# An antibody Fv against a DUF6888 domain-containing protein

The target was a DUF6888 domain-containing protein from Cyanophyceae.

Target sequence: MRLKSVSVVKIKTGMPTTEQLQSLYRVSYQLTYTMLQPIHLICIDNRTKNLYILAGYEEELEFQIKPNGEVI

Starting Fv, with heavy chain (HC) and light chain (LC) each numbered sequentially: VH: EVQLVESGGGLVQPGGSLRLSCAASGFDFDYSRMHWVRQAPGKGLEWVASISSYSGITSYADSVKGRFTISADTSKNTAYLQMNSLRAEDTAVYYCARSYNIGDSGDILTQLVLPYWGQGTLVTVSS VL: DIQMTQSPSSLSASVGDRVTITCRASQSINGFLAWYQQKPGKAPKLLIYSASNLQSGVPSRFSGSRSGTDFTLTISSLQPEDFATYYCQQNFRAPLTFGQGTKVEIK

Co-folded model of the target and the binder:
């Protein structure tokens, strides 16, 4: 099975944009308050510059936030 | 325009092995979570496994854990289900499905909903 | 694992009838429930997500509601094309689990 490097902590940090941080807060609030879901990892994927969030009891919830703040 | 086409089903003896394929098109496979869901003849739906094409993280139903392996090849836009140690109770139509991506507003309630399904491939396990 | 108990197992109804199908979760799943329709020989089709949101392209006669861990799919006026089996599915956490299904037969 091929694993992408984003699931490993080796992703180099970049500074999140203001728009990414705003979306991060909103998504994190929904995950922790609304869904009662654990968040496992938040990092920048250096290849795409997307902010990546790994969540869920079985690591089955994944979110990416583009530099413009769009959640995908 | 999302298309999922399963292949690889057939007749196999108990204890045998089979590999199913799900060829995908019409979406960005690299950022998708792919699922296998099966349905025994005359029975309901049973989720089998999932894989993230992005992270490679997998999960399995207890009924198949240790016997089935889900994988993805992003260069071919294809997900696979390797089924080993097959039993009669594994007889089913196997559907490939794709989770709903959160492409708008960040509504996380849709993340594990299955809006996209293939037409299924039949696996029959009998002597 | 979260069990989804669906009732009834089957029902017969006439065109124009109001049809109600229920699904109960064994524990809280908040609103993480979807409804699917499956016709013979076809893959399931998503009808409702997040308990009450109608999927694009689905007729407005379908609706979903929630009370605690009890969820309801309603067809306000049954049409001949609604003959099918209906499944609920929780998407709160893996393993994803489906109800046993409700077969709707046209009388």
């Amino acid at each position: 099975m091929r694993l992408k490097s984003v699931s490993v902590v080796k992703i180099k940090t970049g500074m999140p944009t203001t728009e990414q941080l705003q979306s991060l807060y909103r998504v994190s609030y929904q995950l922790t308050y609304t869904m009662l879901q654990p968040i496992h990892l938040i990092c920048i994927d250096n290849r795409t510059k997307n902010l990546y969030i790994l969540a869920g009891y079985e690591e089955e919830l994944e979110f990416q936030i583009k530099p413009n703040g769009e959640v995908i | 325009e999302v298309q999922l086409v399963e292949s690889g089903g057939g007749l196999v003896q108990p204890g045998g092995s089979l590999r199913l394929s799900c060829a995908a098109s019409g979406f960005d496979f690299d950022y998708s979570r792919m699922h296998w869901v099966r349905q025994a003849p005359g029975k309901g739906l049973e989720w089998v496994a999932s894989i993230s094409s992005y992270s490679g993280i997998t999960s399995y139903a207890d009924s198949v854990k240790g016997r089935f392996t889900i994988s993805a090849d992003t260069s071919k836009n294809t997900a696979y289900l390797q089924m080993n140690s097959l039993r009669a109770e594994d007889t089913a139509v196997y559907y490939c499905a794709r989770s709903y991506n959160i492409g708008d507003s960040g509504d996380i309630l849709t993340q594990l909903v299955l809006p996209y399904w293939g037409q299924g491939t039949l696996v029959t396990v009998s002597s | 694992d979260i069990q989804m108990t669906q009732s009834p197992s089957s029902l017969s109804a006439s065109v124009g009838d109001r049809v109600t199908i229920t699904c109960r979760a064994s524990q809280s799943i908040n609103g993480f429930l979807a409804w699917y329709q499956q016709k013979p020989g076809k893959a399931p089709k998503l009808l409702i997500y997040s308990a009450s949101n109608l999927q694009s392209g689905v007729p407005s006669r379908f609706s979903g509601s929630r009370s605690g861990t009890d969820f309801t799919l309603t067809i306000s006026s049954l049409q001949p094309e609604d003959f099918a089996t209906y499944y609920c599915q929780q998407n709160f956490r893996a393993p994803l689990t489906f109800g046993q299904g409700t077969k709707v037969e046209i009388k």

Every structure and binding outcome described here was predicted by computation, and none was measured.

## The light-chain loops

Round 1 made the replacements HC D30→L and LC R93→K. HC D30 had no lasting contact with the target, while LC R93 lay against target Y57 and formed a salt bridge with target E58. Predicted binding was essentially unchanged, and the starting design remained the baseline. The leucine found no partner, the lysine kept only target Y57, and HC Y31 picked up target I72. The salt bridge appeared dispensable in this setting.

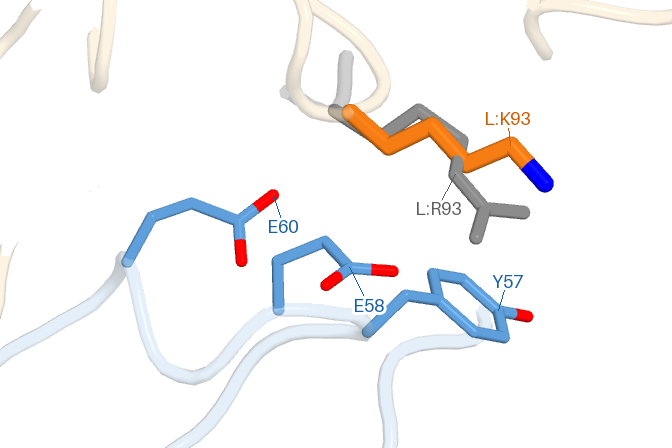
LC R93→K, with the old side chain in gray, the new one in orange and target Y57, E58 and E60 in blue. The close-ups each come from a single predicted structure, whose polar contacts are dashed; some don't hold up in repeat predictions, and the text doesn't count them.

Round 2 tried LC F32→L, removing a ring that rested on target M35. The result was a predicted gain, and the variant became the baseline. Leucine only grazed target M35 and Q37, but LC N30 now met target L36, HC Y31 reached target I72, and HC Y54 hydrogen-bonded to target Q64. Bonds from HC R33 and HC Q111 to the target backbone at E59 and E62, respectively, disappeared. The smaller side chain may have let the whole Fv settle differently.

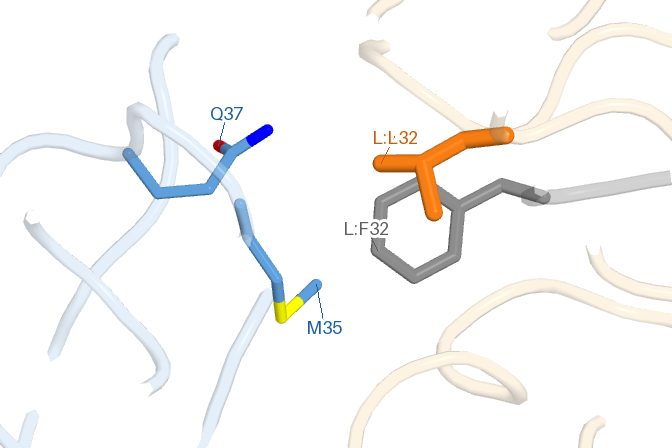
LC F32→L beside target M35 and Q37.

## CDR-H2, CDR-H3 and their neighbors

Round 3 paired HC Y54→M with HC I57→V. The tyrosine had touched target V9, Y52 and Q64 and hydrogen-bonded to target D45 and Q64; the isoleucine had met target L54 and E59. A large predicted loss followed, and both were discarded. Methionine lay against target Y52, E62 and Q64 without those hydrogen bonds, and valine fell short of target L54. Losing the flat ring, the longer reach at HC 57, or both probably loosened the fit against the target's strands.

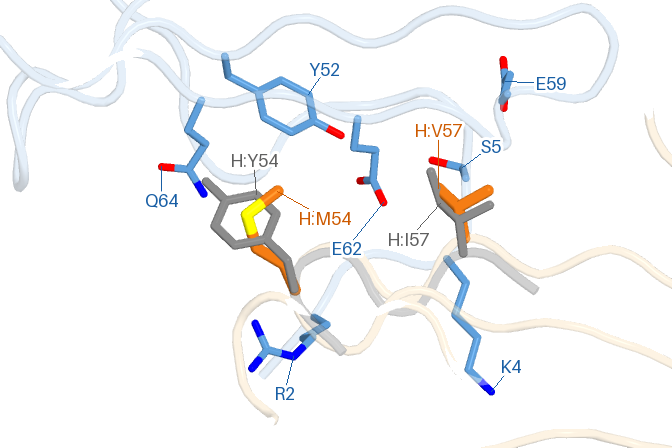
HC Y54→M and HC I57→V near target Y52, E59, E62 and Q64.

Round 4 combined HC Y54→F, HC N101→Q, HC I102→T and LC N30→V. The tyrosine had the contacts just described, and HC N101 had no regular partner. HC I102 had touched target F63, V71 and I72, while LC N30 had met target L36 and bonded to the backbone of target T34. Together they brought a predicted gain and were carried forward.

Phenylalanine kept target Y52 and Q64, threonine kept target V71, valine kept target L36, and glutamine stayed free. HC Q111 regained its bond to the target backbone. No replacement could be credited alone, but the hydroxyl at HC 54 seemed unnecessary when the ring remained.

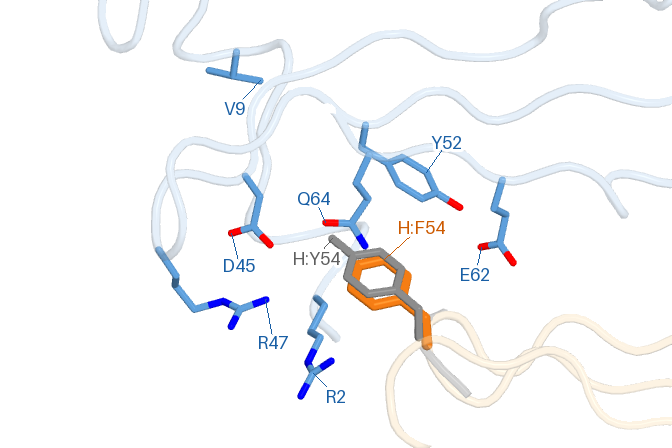
HC Y54→F among target V9, D45, Y52 and Q64.

Round 5 introduced HC S52→P, HC T102→A, HC I108→V and LC A94→H. The serine had hydrogen-bonded to target E62, the threonine had touched target V71, and the isoleucine had nestled among target V27, Q30, L31, M35 and F63. LC A94 had met target E58 and bonded through its backbone to target E60. The set was dropped after a predicted loss.

Alanine added target I72, histidine leaned on target E60, and valine lost target L31 and M35. Probably more important, proline could not hydrogen-bond to target E62, and HC R33 lost its salt bridge to the same carboxylate.

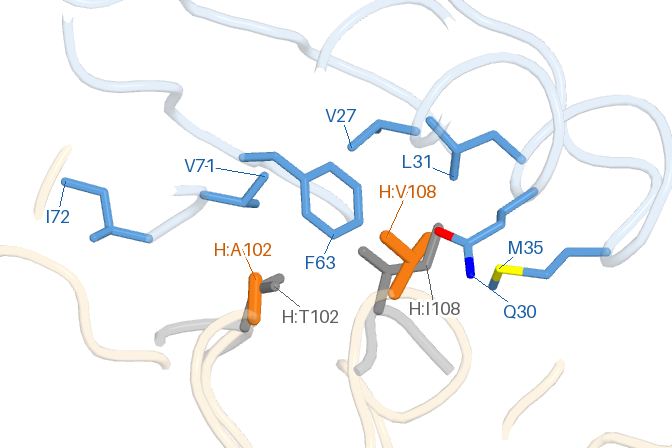
HC I108→V and HC T102→A with target V27, Q30, L31, M35, F63, V71 and I72.

Round 6 tested HC I108→P alone, in that largely hydrophobic patch between the target's helix and its F63. The prediction hardly moved, so the baseline stood. Proline retained only target Q30 and F63, which suggested that isoleucine's wider contacts added little, or that proline's rigidity made up for them.

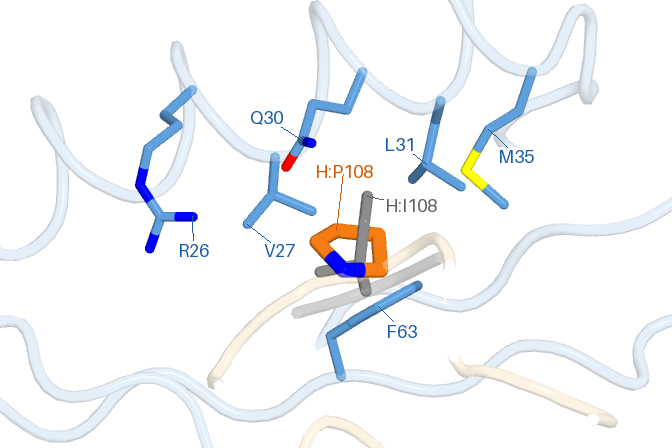
HC I108→P facing target V27, Q30, L31, M35 and F63.

Round 7 joined HC I57→R to HC Q111→A. The isoleucine had rested on target L54 and E59; the glutamine had touched target F63 and bonded to the backbone of target E62. A predicted gain made this the new baseline. Arginine preserved the contact with target L54 and formed a salt bridge with target E59, while alanine still met target F63. A long, positive side chain plausibly suited this acidic edge, although the alanine may also have contributed.

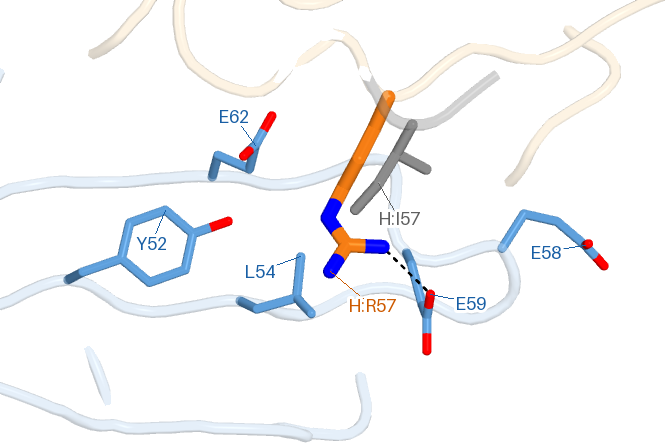
HC I57→R near target L54, E58, E59 and E62.

Round 8 made HC F54→Y, HC S55→P, HC R57→M and LC R93→P. The phenylalanine had lain on target Y52 and Q64, the serine had bonded to target E62, and the HC and LC arginines had paired with target E59 and E58, respectively. The predicted loss was large, and none was kept. The variant could not be placed reliably on the target, so its contacts were unknown. Removing positive charges near an acidic loop while constraining the binder's backbone with prolines was a possible cause.

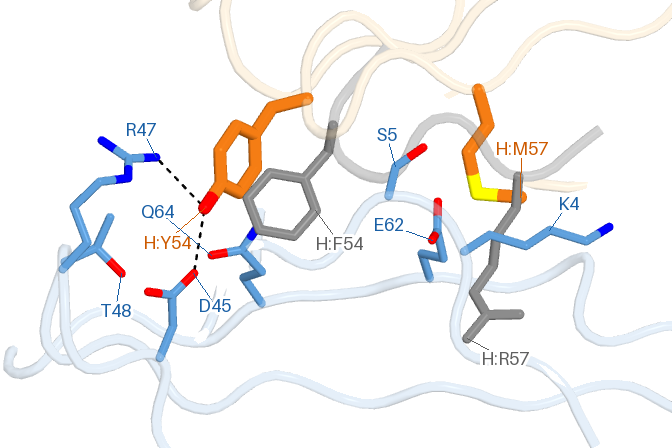
HC F54→Y and HC R57→M, shown with target D45, R47, E62 and Q64.

Round 9 brought together HC S52→T, HC T102→V, HC I108→P and LC L32→T. HC S52 had bonded to target E62, HC I108 had occupied the helix patch, and LC L32 had touched target M35. In this baseline, HC T102 met target F63, V71 and I72 and bonded to the target backbone at V71. The combination gave a predicted loss and was set aside.

HC T52 still bonded to target E62, but valine lost the backbone bond, proline covered less of the helix, and LC T32 made no lasting contact. Since proline had been tolerated earlier, the other replacements were likelier causes.

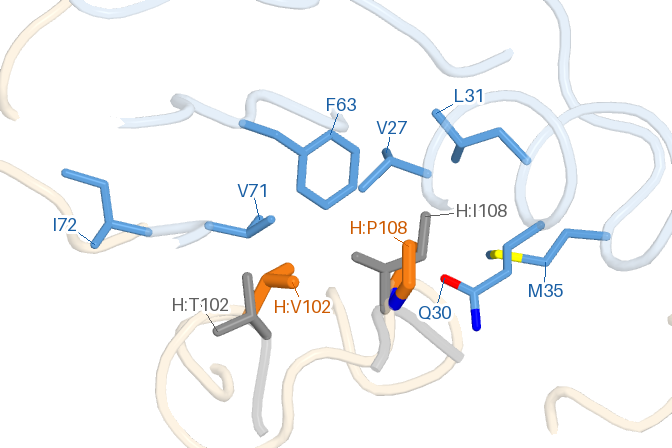
HC I108→P and HC T102→V against target Q30, L31, M35, F63, V71 and I72.

## CDR-H1 and the surrounding rim

Round 10 comprised HC Y31→L, HC S55→T, HC R57→K and HC D107→N. The tyrosine had touched target Q64 and I72, and the arginine had spanned target L54 and E59. The serine and aspartate had bonded to target E62 and Q30, respectively. A predicted loss left the baseline in place. Threonine kept its bond and lysine its salt bridge, but lysine missed target L54, leucine disengaged, and asparagine merely brushed target Q30. Several small costs may have added up.

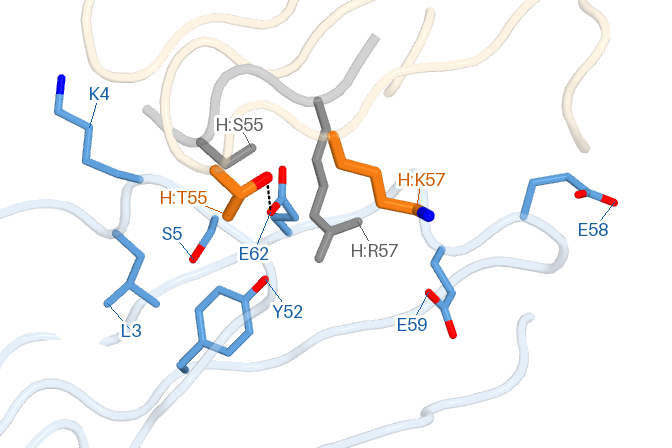
HC S55→T and HC R57→K beside target Y52, E58, E59 and E62.

In round 11, HC R33→L removed an arginine that lay along target E60, bonded to its backbone and formed a salt bridge with target E62. This alone produced a predicted loss, and arginine was retained. Leucine scarcely reached target E60 and offered neither charge nor a side-chain hydrogen bond donor, which probably left the acidic stretch poorly complemented.

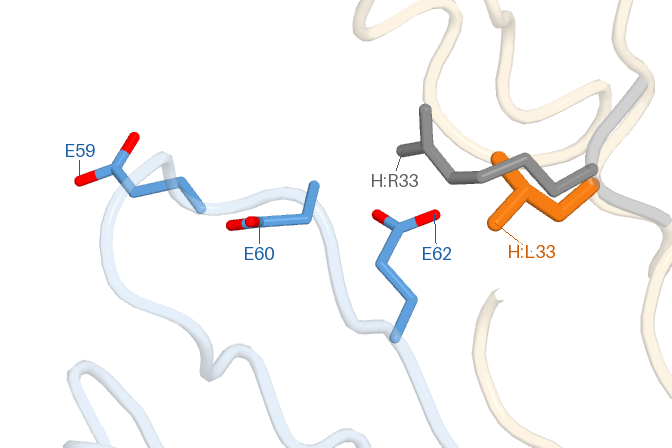
HC R33→L opposite target E59, E60 and E62.

## The CDR3 loops

Round 12 tried LC F92→Y, where the ring rested on target Y57 and the backbone bonded to target Q37. Neither gain nor loss was predicted, and phenylalanine stayed. Tyrosine preserved those contacts and added a hydrogen bond to target Y57. That bond may only have repaid the cost of taking the hydroxyl out of water.

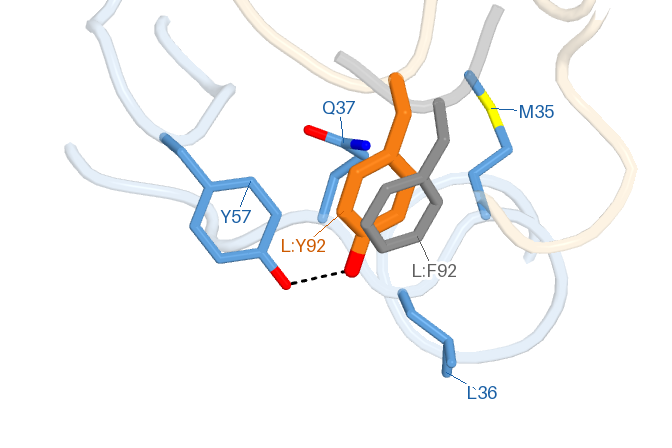
LC F92→Y with target M35, L36, Q37 and Y57.

Round 13 coupled HC T102→S with HC L109→P. The threonine had contacted target F63, V71 and I72, including the bond to the target backbone, and the leucine had touched target M35. Predicted binding held level, and the baseline was kept. Proline still met target M35, whereas serine only skimmed target V71. The threonine's contacts thus seemed less important than they looked.

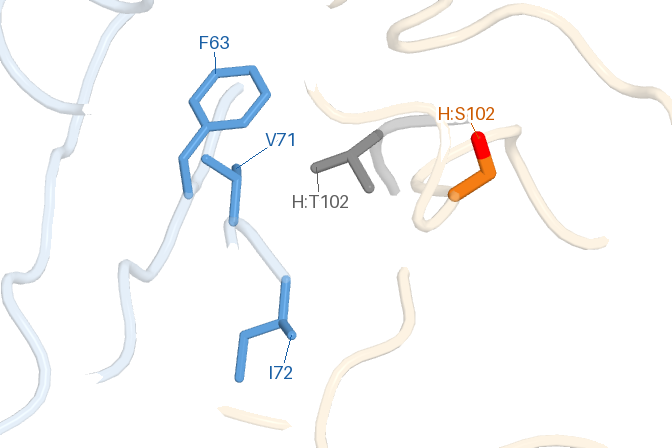
HC T102→S next to target F63, V71 and I72.

## The acidic stretch and the end of the helix

Round 14 made HC S52→E, HC R57→I, LC V30→K and LC F92→H. The serine had bonded to target E62, and the arginine had paired with target E59. The valine had touched target M35 and L36, and the phenylalanine target Q37 and Y57. The variant was rejected with a large predicted loss. No dependable bound arrangement emerged, but chemistry suggested repulsion between the new glutamate and target E62, compounded by the missing arginine and a lysine facing hydrophobic residues.

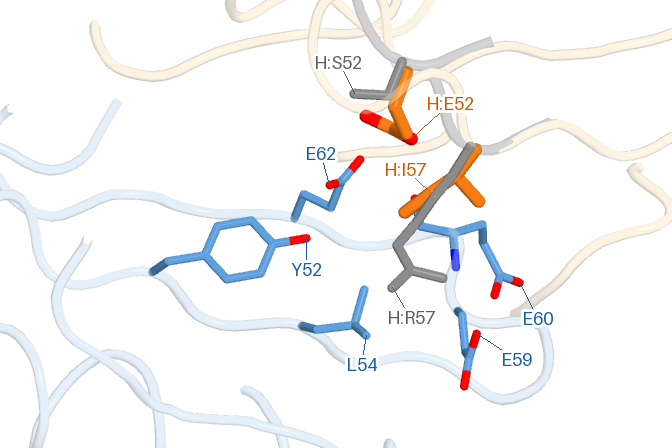
HC R57→I and HC S52→E, laid onto the baseline's pose, near target L54, E59, E60 and E62.

Round 15 tested HC S52→H alone, exchanging the hydroxyl that bonded to target E62 for a ring. The outcome was a predicted loss, so serine remained. Histidine pressed against target E62 and bonded to the backbone of target E60. HC R33 lost its hold on target E60 and its salt bridge, bonding instead to the backbone of target E62. The bulkier residue had apparently displaced a useful neighbor.

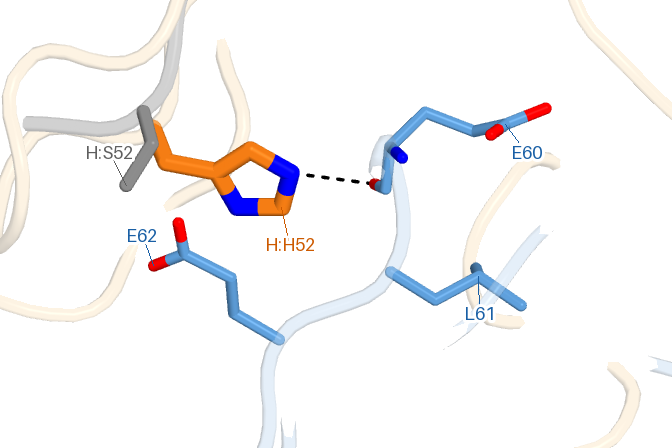
HC S52→H alongside target E60, L61 and E62.

Round 16 paired HC T102→I, at the contact with target F63, V71 and I72, with LC V30→L, where valine touched target M35 and L36. Neither was adopted, as the pair showed a predicted loss. Both new side chains met the same partners, although the bond to the backbone of target V71 vanished. Serine had shed that bond without evident cost, so the contacts did not readily explain the result.

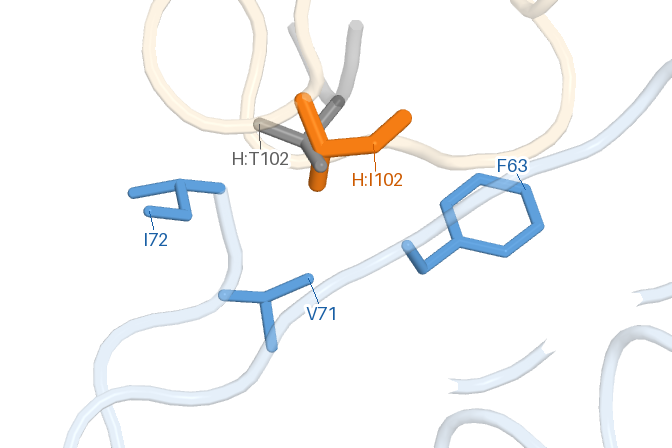
HC T102→I against target F63, V71 and I72.

Round 17 combined LC V30→L with LC A94→R. The valine had rested on target M35 and L36; the alanine had touched target E58 and bonded through its backbone to target E60. A large predicted loss ruled the pair out. Leucine kept valine's partners. Arginine met target E58 and E60 and bonded to the former's backbone, but formed no salt bridge. The original backbone bond disappeared, and HC R33 no longer lay along target E60. Crowding probably outweighed any benefit of the added charge.

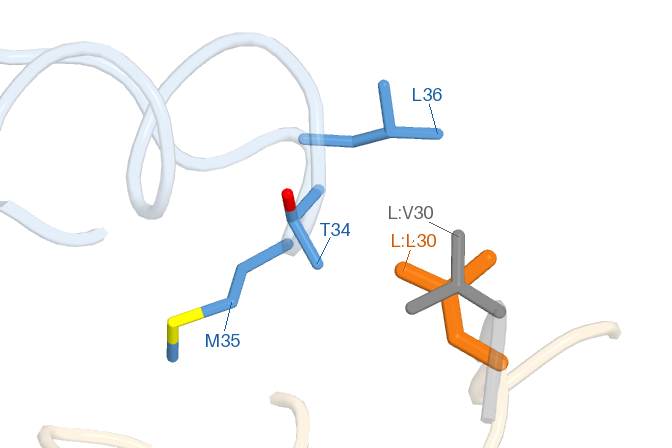
LC V30→L near target T34, M35 and L36.

## The interface as a whole

The best design was the baseline from round 7, a large predicted gain over the start. It carried HC Y54→F, HC I57→R, HC N101→Q, HC I102→T, HC Q111→A, LC N30→V and LC F32→L.

Its sequence: VH: EVQLVESGGGLVQPGGSLRLSCAASGFDFDYSRMHWVRQAPGKGLEWVASISSFSGRTSYADSVKGRFTISADTSKNTAYLQMNSLRAEDTAVYYCARSYQTGDSGDILTALVLPYWGQGTLVTVSS VL: DIQMTQSPSSLSASVGDRVTITCRASQSIVGLLAWYQQKPGKAPKLLIYSASNLQSGVPSRFSGSRSGTDFTLTISSLQPEDFATYYCQQNFRAPLTFGQGTKVEIK

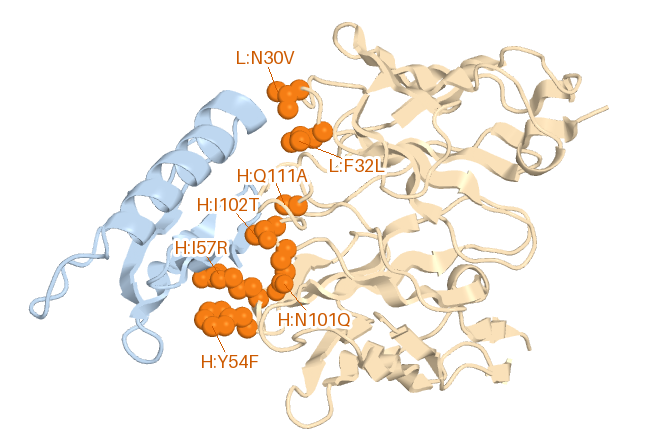
The final complex, with the target in pale blue, the binder in pale orange and side chains that differ from the start as orange spheres.

The predictions favored well-placed partners for the target's acidic stretch: arginine at HC 33 for target E60 and E62, small hydroxyl side chains at HC 52 and HC 55 for target E62, and probably arginine at HC 57 for target L54 and E59. Around these, they favored an aromatic ring at HC 54, leucine over phenylalanine at LC 32 and, less certainly, valine at LC 30 and a small polar residue at HC 102. The hydrophobic contacts of HC 108 and HC 109 with the target's helix tolerated proline, and LC 92 accepted phenylalanine or tyrosine.

The predictions disfavored bulk at HC 52, along with combinations that put an acid there, enlarged LC 94 or removed the charge at HC 57. Most consistently, they disfavored any replacement that broke the salt bridge between HC R33 and target E62.